# Changing a nanobody against a helix-turn-helix protein

The target is a helix-turn-helix domain-containing protein from Bacillota, possibly just one domain of it.

Target sequence: MINMDIEKEVENVNDVRTCNYNSLAMLSREEVAKLCLCHKDMVSMWIGLGMLQATKTSRGYAISQKELERFQEAYKGQDISNPVHAKEAFINMNKR

Starting nanobody, numbered sequentially along the chain: QVQLVESGGGLAQAGGSLRLSCAASGRTSSIYLSAWFRQPPGKEREFVAAGFWDDGSTYYADSVKGRFTISRDNAKNTVYLQMNSLKPEDTAVYYCAARTRDSTDPYRAFQYWGQGTQVTVSS

Here is the predicted structure of the unmutated complex.
């Protein structure tokens, strides 16, 4: 296995080690909205419903990239851009 | 085709109460989802509460659960936000928002917004 070589290649592109650096980067509601192709008010509703976890800061909400990945995987294949569908999806996930 | 006007804002002391109203006019019978958002000074607008009128379910941001209640009076086409146990961090411009049954907008959650009402909570 070339795991050490892969990690060394990522370190050699440390200024562009985007996979690991992006995984640590915190995202704003605007950035999440752009990635999810929706308005940031929808992101605010996901946070308010408890679907998407965020840290409240003095400048707004910060969402970890790891949390966004969990969120996208948890709701994949569901239409959560509609608030009614988002509510129903959240309820179904929480009743397990 | 729907207009929303907020009222009931003002000054309150910490621990006090206010009731906001959101009067709807126009084609109001098509409204099936209402919400309250707020914009604190210097911050982005955030979700407060939602009412889904098809099944009567309501949802709240964690910061307001147990203190705020969203409700609707269909006869008056008015949505309310009862705000109890107010805190200085509740200071914001409060906006009501609505979504109608005929909306298929995949981008915006709400198509109609009021102009906002100021709520200020002092220590």
């Amino acid at each position: 296995m070339i795991n050490m070589d892969i990690e060394k290649e990522v370190e050699n592109v440390n200024d562009v080690r985007t996979c690991n650096y992006n995984s640590l980067a915190m995202l704003s509601r605007e950035e999440v909205a752009k990635l999810c192709l929706c308005h940031k008010d929808m992101v605010s509703m996901w946070i308010g419903l408890g679907m998407l976890q965020a840290t409240k800061t003095s400048r707004g909400y910060a969402i970890s990239q790891k949390e966004l990945e969990r969120f996208q995987e948890a709701y994949k294949g569901q239409d959560i851009s509609n608030p009614v569908h988002a509510k129903e999806a959240f309820i179904n996930m929480n009743k397990r | 085709q729907v207009q929303l006007v907020e009222s009931g804002g003002g000054l309150a002391q910490a621990g006090g109460s206010l009731r906001l109203s959101c009067a709807a006019s126009g084609r109001t019978s098509s409204i099936y989802l209402s919400a309250w958002f707020r914009q604190p000074p210097g911050k982005e607008r955030e979700f407060v509460a939602a009412g889904f009128w098809d099944d009567g379910s309501t949802y709240y941001a964690d910061s307001v659960k147990g203190r705020f209640t969203i409700s609707r009076d269909n006869a008056k086409n008015t949505v309310y936000l009862q705000m109890n146990s107010l805190k200085p961090e509740d200071t914001a411009v409060y906006y009501c928002a609505a979504r109608t049954r005929d909306s298929t907008d995949p981008y915006r959650a709400f198509q109609y917004w009021g102009q906002g009402t100021q709520v200020t909570v002092s220590s």

All structures here are computed, and binding is judged from those models rather than measured.

## Round 1: D55E

The binder's Asp55, in CDR2, forms a salt bridge with the target's Lys87. Is predicted binding better after D55E, or not?

Result: Not better; it is about the same. The longer glutamate keeps the bridge, though the binder's Ser57 loses its hydrogen bond to that lysine. Either acid seems to serve. The starting design remains the reference, the best so far.

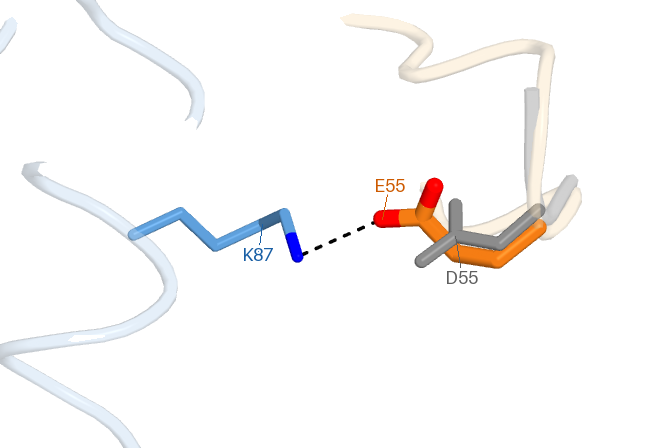
D55E beside the target's Lys87, with the old side chain gray, the new one orange and target residues blue. Only one of the repeated predictions is pictured each time, with dashes for its possible hydrogen bonds; a bond that most other predictions lack is treated as absent in the text.

## Round 2: Y32L + F52L

Tyr32, in CDR1, rests on the target's Val84, while Phe52, in CDR2, covers its Met45, Pro83, Val84 and Lys87. Should Y32L + F52L go into affinity maturation?

Result: No; predicted binding falls sharply. Leu32 still meets Val84, but Leu52 reaches only Lys87. Losing the broad ring over this largely nonpolar patch is the likelier cause, although the pair is tested together.

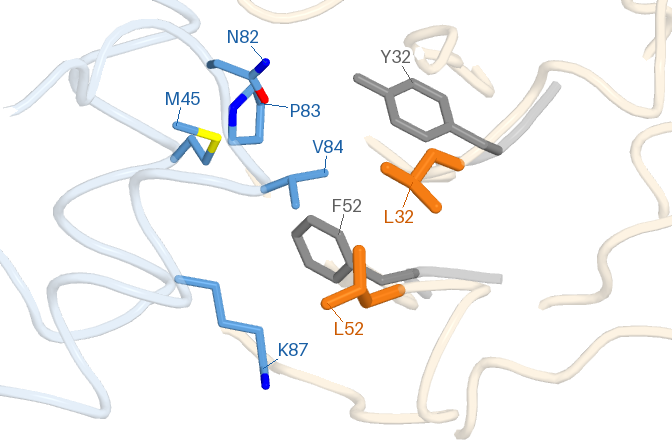
Y32L + F52L with the target's Met45, Asn82, Pro83, Val84 and Lys87.

## Round 3: A50G + Y107F

Ala50, in CDR2, grazes the target's Met45. Tyr107, in CDR3, lies against the target's Cys38 and His39, sharing a backbone hydrogen bond with the latter. Does A50G + Y107F strengthen binding?

Result: No, binding is predicted to be much weaker. The model cannot place the binder reliably, so contacts cannot tell us whether the missing methyl or the missing hydroxyl matters.

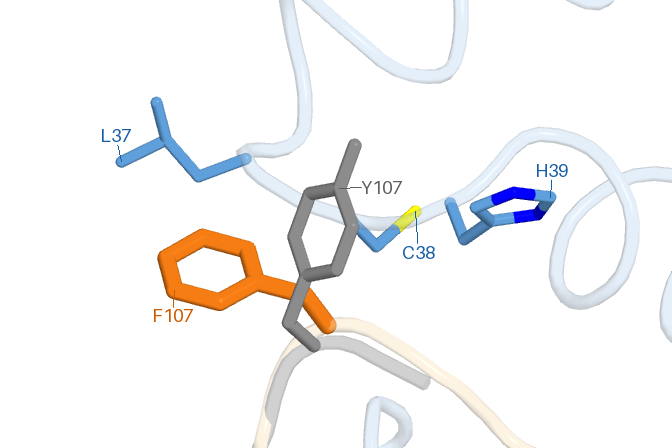
Y107F near the target's Leu37, Cys38 and His39.

## Round 4: D55E + A109P

Asp55 pairs with the target's Lys87, and Ala109, in CDR3, touches its Pro83. Would dropping D55E + A109P mean missing a better binder?

Result: Yes; it is predicted to bind better and becomes the reference. Glu55 holds the salt bridge, and Pro109 contacts the target's His39, Asp41, Met42 and Pro83, although Tyr107 loses its backbone bond. Since D55E alone was neutral, proline probably supplies the gain, filling a small space and perhaps stiffening the loop.

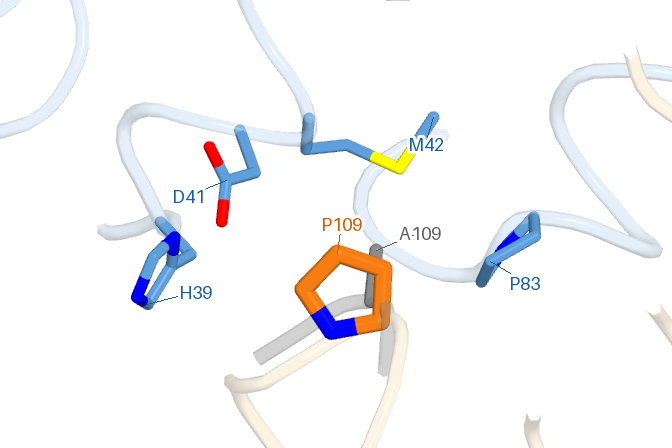
A109P among the target's His39, Asp41, Met42 and Pro83.

## Round 5: E55N

The binder's Glu55 now makes the salt bridge to the target's Lys87. Is complex formation favored or disfavored by E55N?

Result: Strongly disfavored, in the prediction. Neutral Asn55 only brushes the lysine. Asparagine is about the size of the original aspartate, so the missing negative charge is the likely problem.

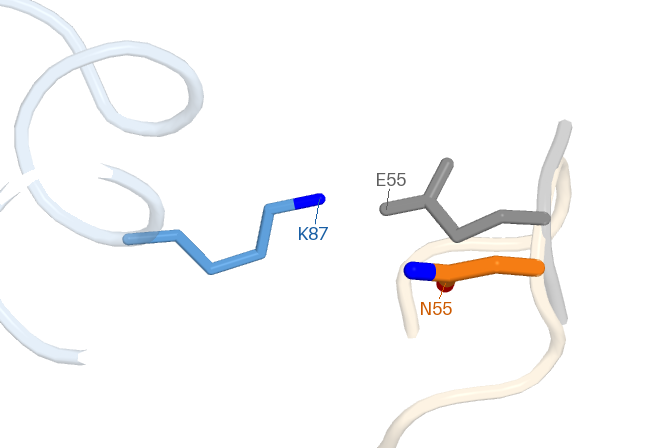
E55N next to the target's Lys87.

## Round 6: Y32L + F52W

Tyr32 still sits on the target's Val84, and Phe52 on its Met45, Pro83, Val84 and Lys87. Is binding better after Y32L + F52W, or not?

Result: Better, by prediction, and both changes enter the reference. Leu32 only skims Val84, while Trp52 keeps Pro83, Val84 and Lys87. Elsewhere, the binder's Phe37 gains the target's Met45, and its Tyr59 and Lys65 reach the target's Asn94. The contrast with round 2 suggests that position 52 needs a ring, but does not show which change helps here.

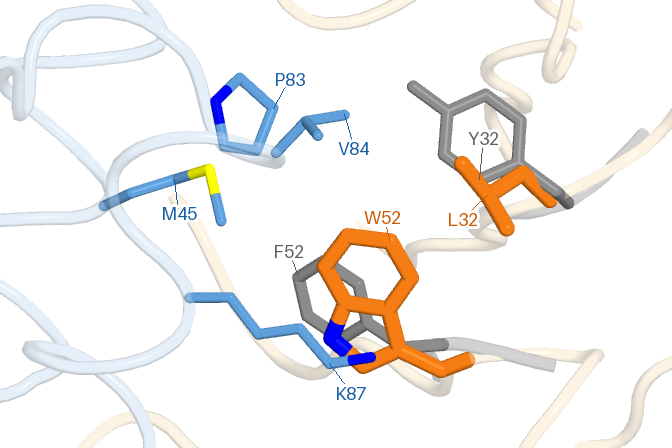
Y32L + F52W with the target's Met45, Pro83, Val84 and Lys87.

## Round 7: W52D + T58L

Trp52 lies across the target's Pro83, Val84 and Lys87. The backbone of Thr58, also in CDR2, hydrogen-bonds to the target's Asn94. Should W52D + T58L be carried into maturation?

Result: No; it badly undermines predicted binding. Asp52 forms a salt bridge with Lys87 but gives up the packing, Leu58 makes no lasting contact, and the binder's Glu55 ends up near the like-charged target Glu88. The new bridge apparently cannot repay these costs.

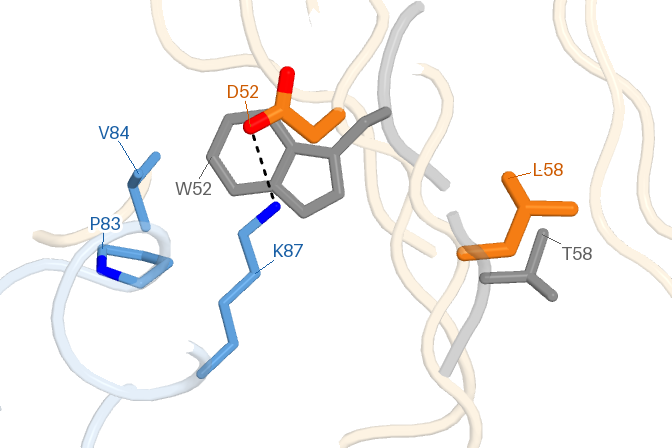
W52D + T58L with the target's Pro83, Val84 and Lys87.

## Round 8: Y59R + Y107F

Tyr59, in CDR2, leans on Phe90, Ile91 and Asn94 of a target helix, and Tyr107 touches the target's Cys38. Does Y59R + Y107F strengthen binding?

Result: No, expected binding is far weaker, and no dependable complex emerges. Charged arginine may suit that greasy helix face poorly. However, Y107F also appeared in round 3, so either change could be responsible.

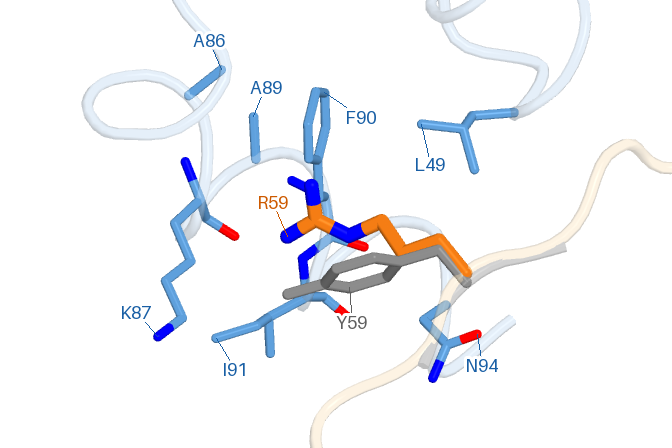
Y59R laid onto the reference pose, near target residues including Phe90, Ile91 and Asn94.

## Round 9: W52F

Trp52 contacts the target's Pro83, Val84 and Lys87, and W52F restores the original residue. Would leaving it out mean missing a better binder?

Result: Yes; predicted binding improves, and this becomes the reference. Phe52 meets Pro83, Lys87 and now the target's Phe90, so the smaller ring seems to fit better. This design differs from that of round 4 only by Y32L, which suggests that Leu32 drove the gain in round 6.

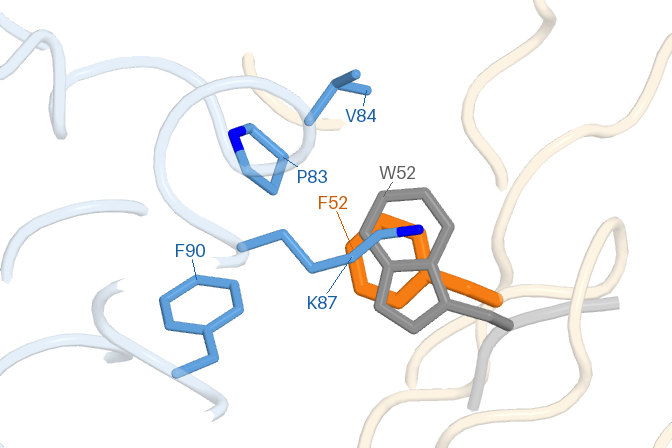
W52F with the target's Pro83, Val84, Lys87 and Phe90.

## Round 10: P109R

The binder's Pro109 nestles against the target's His39, Asp41 and Pro83. Does P109R favor or disfavor the complex?

Result: The prediction heavily disfavors it, and the binder finds no convincing placement. Although an acid is nearby, arginine is probably too long for a site that accepts alanine and proline.

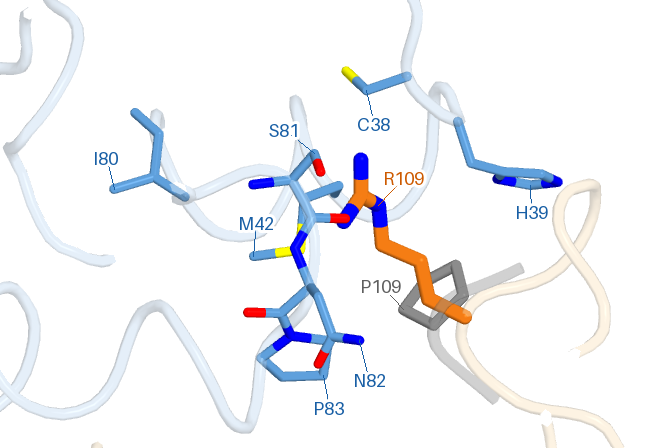
P109R laid onto the reference pose, amid target residues including His39, Met42 and Pro83.

## Round 11: A50S + Y59P

Ala50 lightly touches the target's Met45, and Tyr59 covers its Phe90, Ile91 and Asn94. Is binding better after A50S + Y59P, or not?

Result: It is predicted to be much worse. Ser50 has no stable contact, Pro59 meets only the target's Leu49, and neighboring Thr58 loses its bond to Asn94. Proline removes the aromatic surface and may distort the strand, though serine could share the blame.

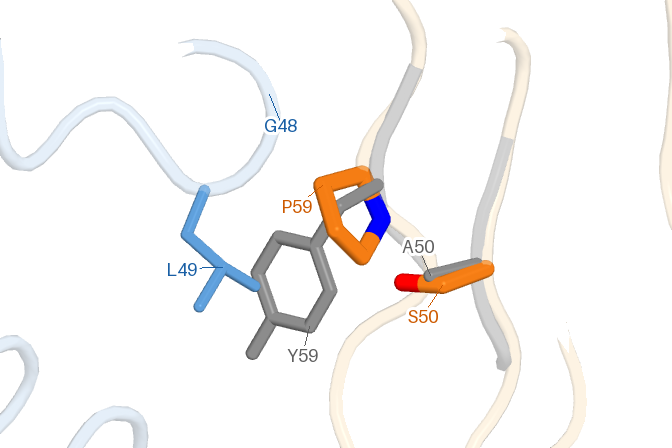
A50S + Y59P near the target's Gly48 and Leu49, with the old binder laid onto the new pose.

## Round 12: F110W

Phe110, in CDR3, presses against the target's Met45. Does F110W belong in affinity maturation?

Result: No; modelled binding drops steeply. Trp110 contacts the target's Pro83 instead. The binder's Phe37 also loses Met45, and its Phe52 and Asp54 lose the target's Phe90 and Lys87, respectively. The larger ring seems to unsettle the surrounding fit.

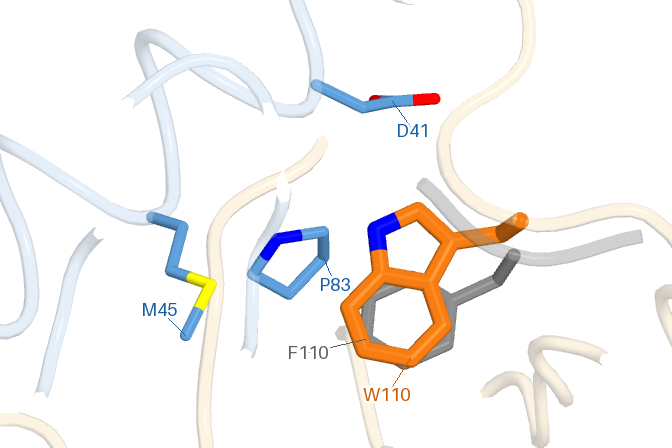
F110W with the target's Asp41, Met45 and Pro83.

## Round 13: P109H

Pro109 occupies the space bounded by the target's His39, Asp41 and Pro83. Does P109H strengthen binding?

Result: No, predicted binding weakens greatly, with no trustworthy arrangement of the complex. Histidine is shorter than arginine but still bulky and polar, which supports the idea of a cramped site.

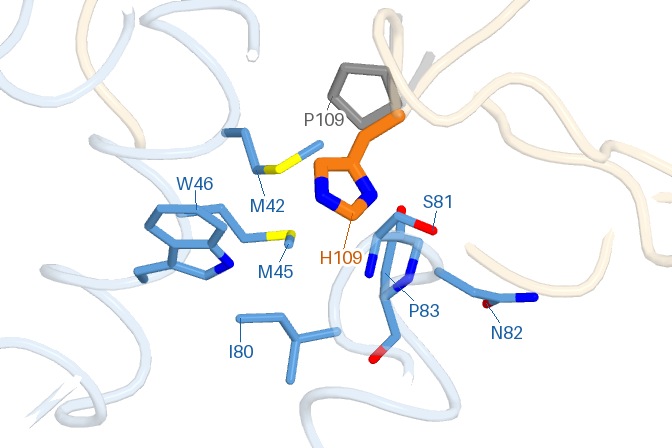
P109H near target residues including Met42, Met45, Trp46 and Pro83.

## Round 14: R99M

Arg99, in CDR3, has only glancing contact with the target's Asn82, Pro83 and Val84. Would discarding R99M mean missing a better binder?

Result: No; expected binding declines sharply. Met99 actually sits more snugly on those residues, but the framework's Phe37, Glu44 and Arg45 lose contacts with the target's Met45, Arg29 and Ser44, respectively. Local contacts do not explain the decline; arginine may help shape the loop.

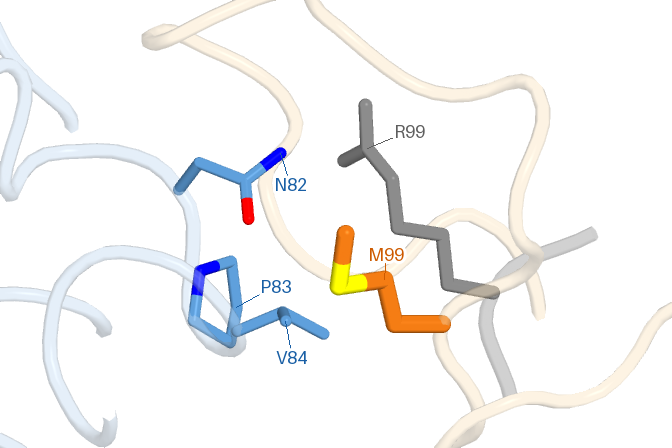
R99M beside the target's Asn82, Pro83 and Val84.

## Round 15: L33Y + T58V

Leu33, in CDR1, rests on the target's Pro83, and Thr58 bonds through its backbone to the target's Asn94. Is complex formation favored or disfavored by L33Y + T58V?

Result: Strongly disfavored in the model. Tyr33 adds the target's Val84, but Val58 loses its hold, and the binder's Phe37 and Phe52 part from the target's Met45 and Phe90. Extra bulk at 33 or the lost hydroxyl at 58 could each shift the fit.

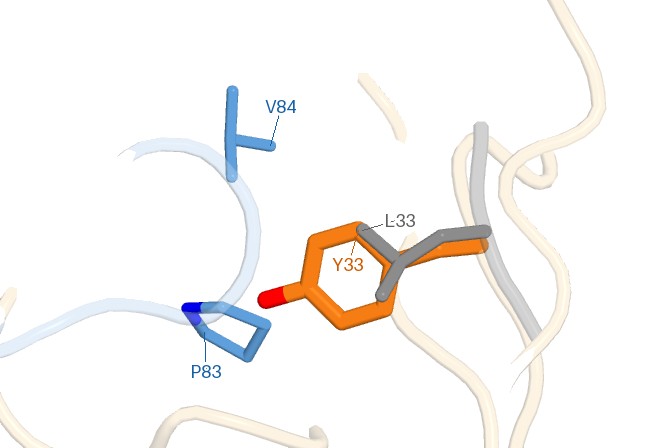
L33Y with the target's Pro83 and Val84.

## Round 16: T58N

Thr58 reaches the target's Asn94 through a backbone hydrogen bond. Is binding better after T58N alone, or not?

Result: It is worse, according to the prediction. Asn58 loses the bond, as leucine and valine did. Threonine's combination of branching and a hydroxyl may hold the backbone in position.

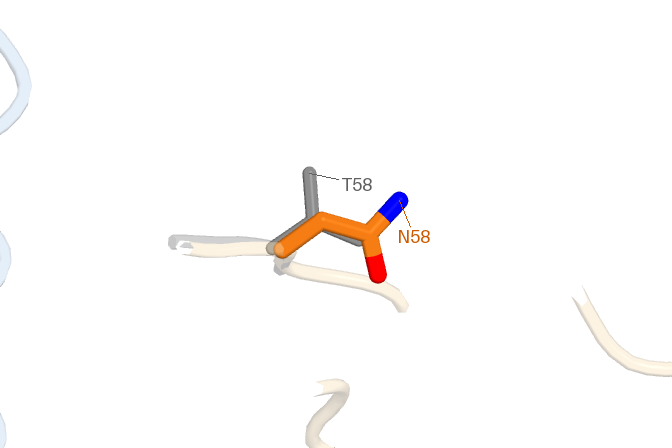
T58N, with no target residue close enough to be drawn.

## Round 17: F52S + R99G

Phe52 lies against the target's Pro83, Lys87 and Phe90, while Arg99 skirts its Asn82, Pro83 and Val84. Should F52S + R99G advance to maturation?

Result: No; predicted binding suffers greatly. Ser52 merely grazes Val84, Gly99 makes no consistent contact, and the binder shifts on the target. Removing both large side chains probably leaves this patch unsupported.

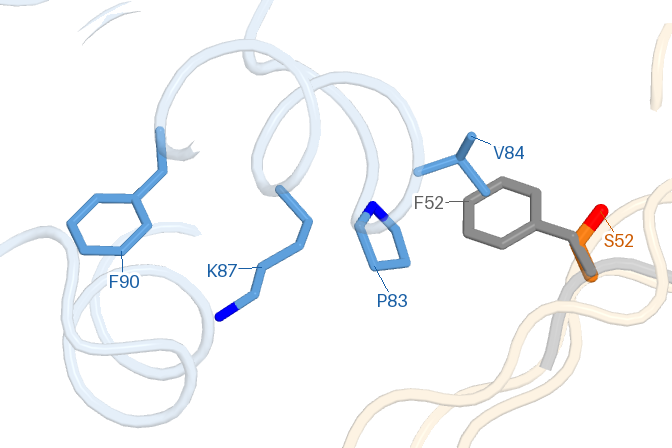
F52S with the target's Pro83, Val84, Lys87 and Phe90.

## Round 18: F52I + F110Y

Phe52 contacts the target's Pro83, Lys87 and Phe90, and Phe110 contacts its Met45. Does F52I + F110Y strengthen binding?

Result: No, computed binding is far weaker, and the binder's placement is uncertain. Isoleucine lacks a flat ring, while tyrosine may push a hydroxyl into nonpolar surroundings. Their effects cannot be separated.

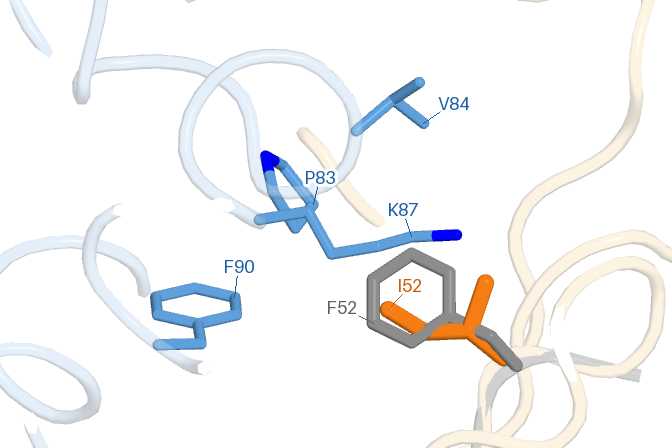
F52I laid onto the reference pose, with the target's Pro83, Val84, Lys87 and Phe90.

## What this target wants

The best design comes from round 9 and carries Y32L + D55E + A109P. It is predicted to bind far better than the start, with a confidently modelled interface.

Final sequence: QVQLVESGGGLAQAGGSLRLSCAASGRTSSILLSAWFRQPPGKEREFVAAGFWDEGSTYYADSVKGRFTISRDNAKNTVYLQMNSLKPEDTAVYYCAARTRDSTDPYRPFQYWGQGTQVTVSS

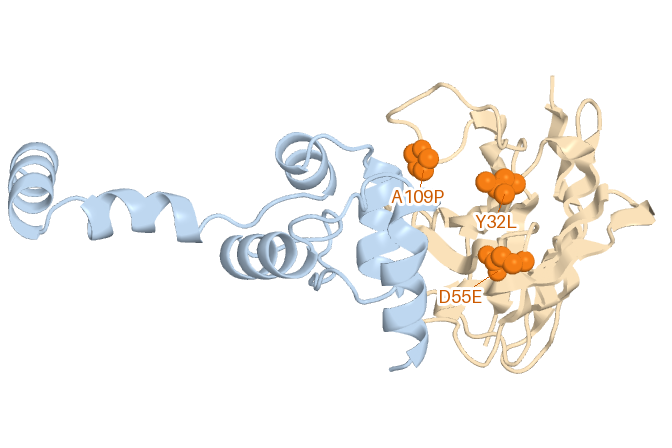
The final complex, with the target pale blue, the binder pale orange and side chains that differ from the start as orange spheres.

The predictions favor closely fitted nonpolar side chains around the target's Met45, Pro83 and Val84: leucine at binder positions 32 and 33, compact proline at 109, and phenylalanine at 52 and 110. Along the target helix running through Lys87, Phe90 and Asn94, they favor an acid at binder position 55, threonine at 58 and probably tyrosine at 59.

The framework also carries the modelled interface, though it was never varied. Its Phe37 and Phe47 meet the target's Met45, while its Glu44, Arg45 and Asp62 form salt bridges with the target's Arg29, Asp41 and Arg96, respectively.

The predictions argue against bulky residues at binder position 109, tryptophan at 110, a neutral residue at 55, and replacing Thr58 or Arg99. Every design without a ring at 52 also fares poorly, though each carries a second change. Above all, they favor preserving the whole fit over adding one local contact.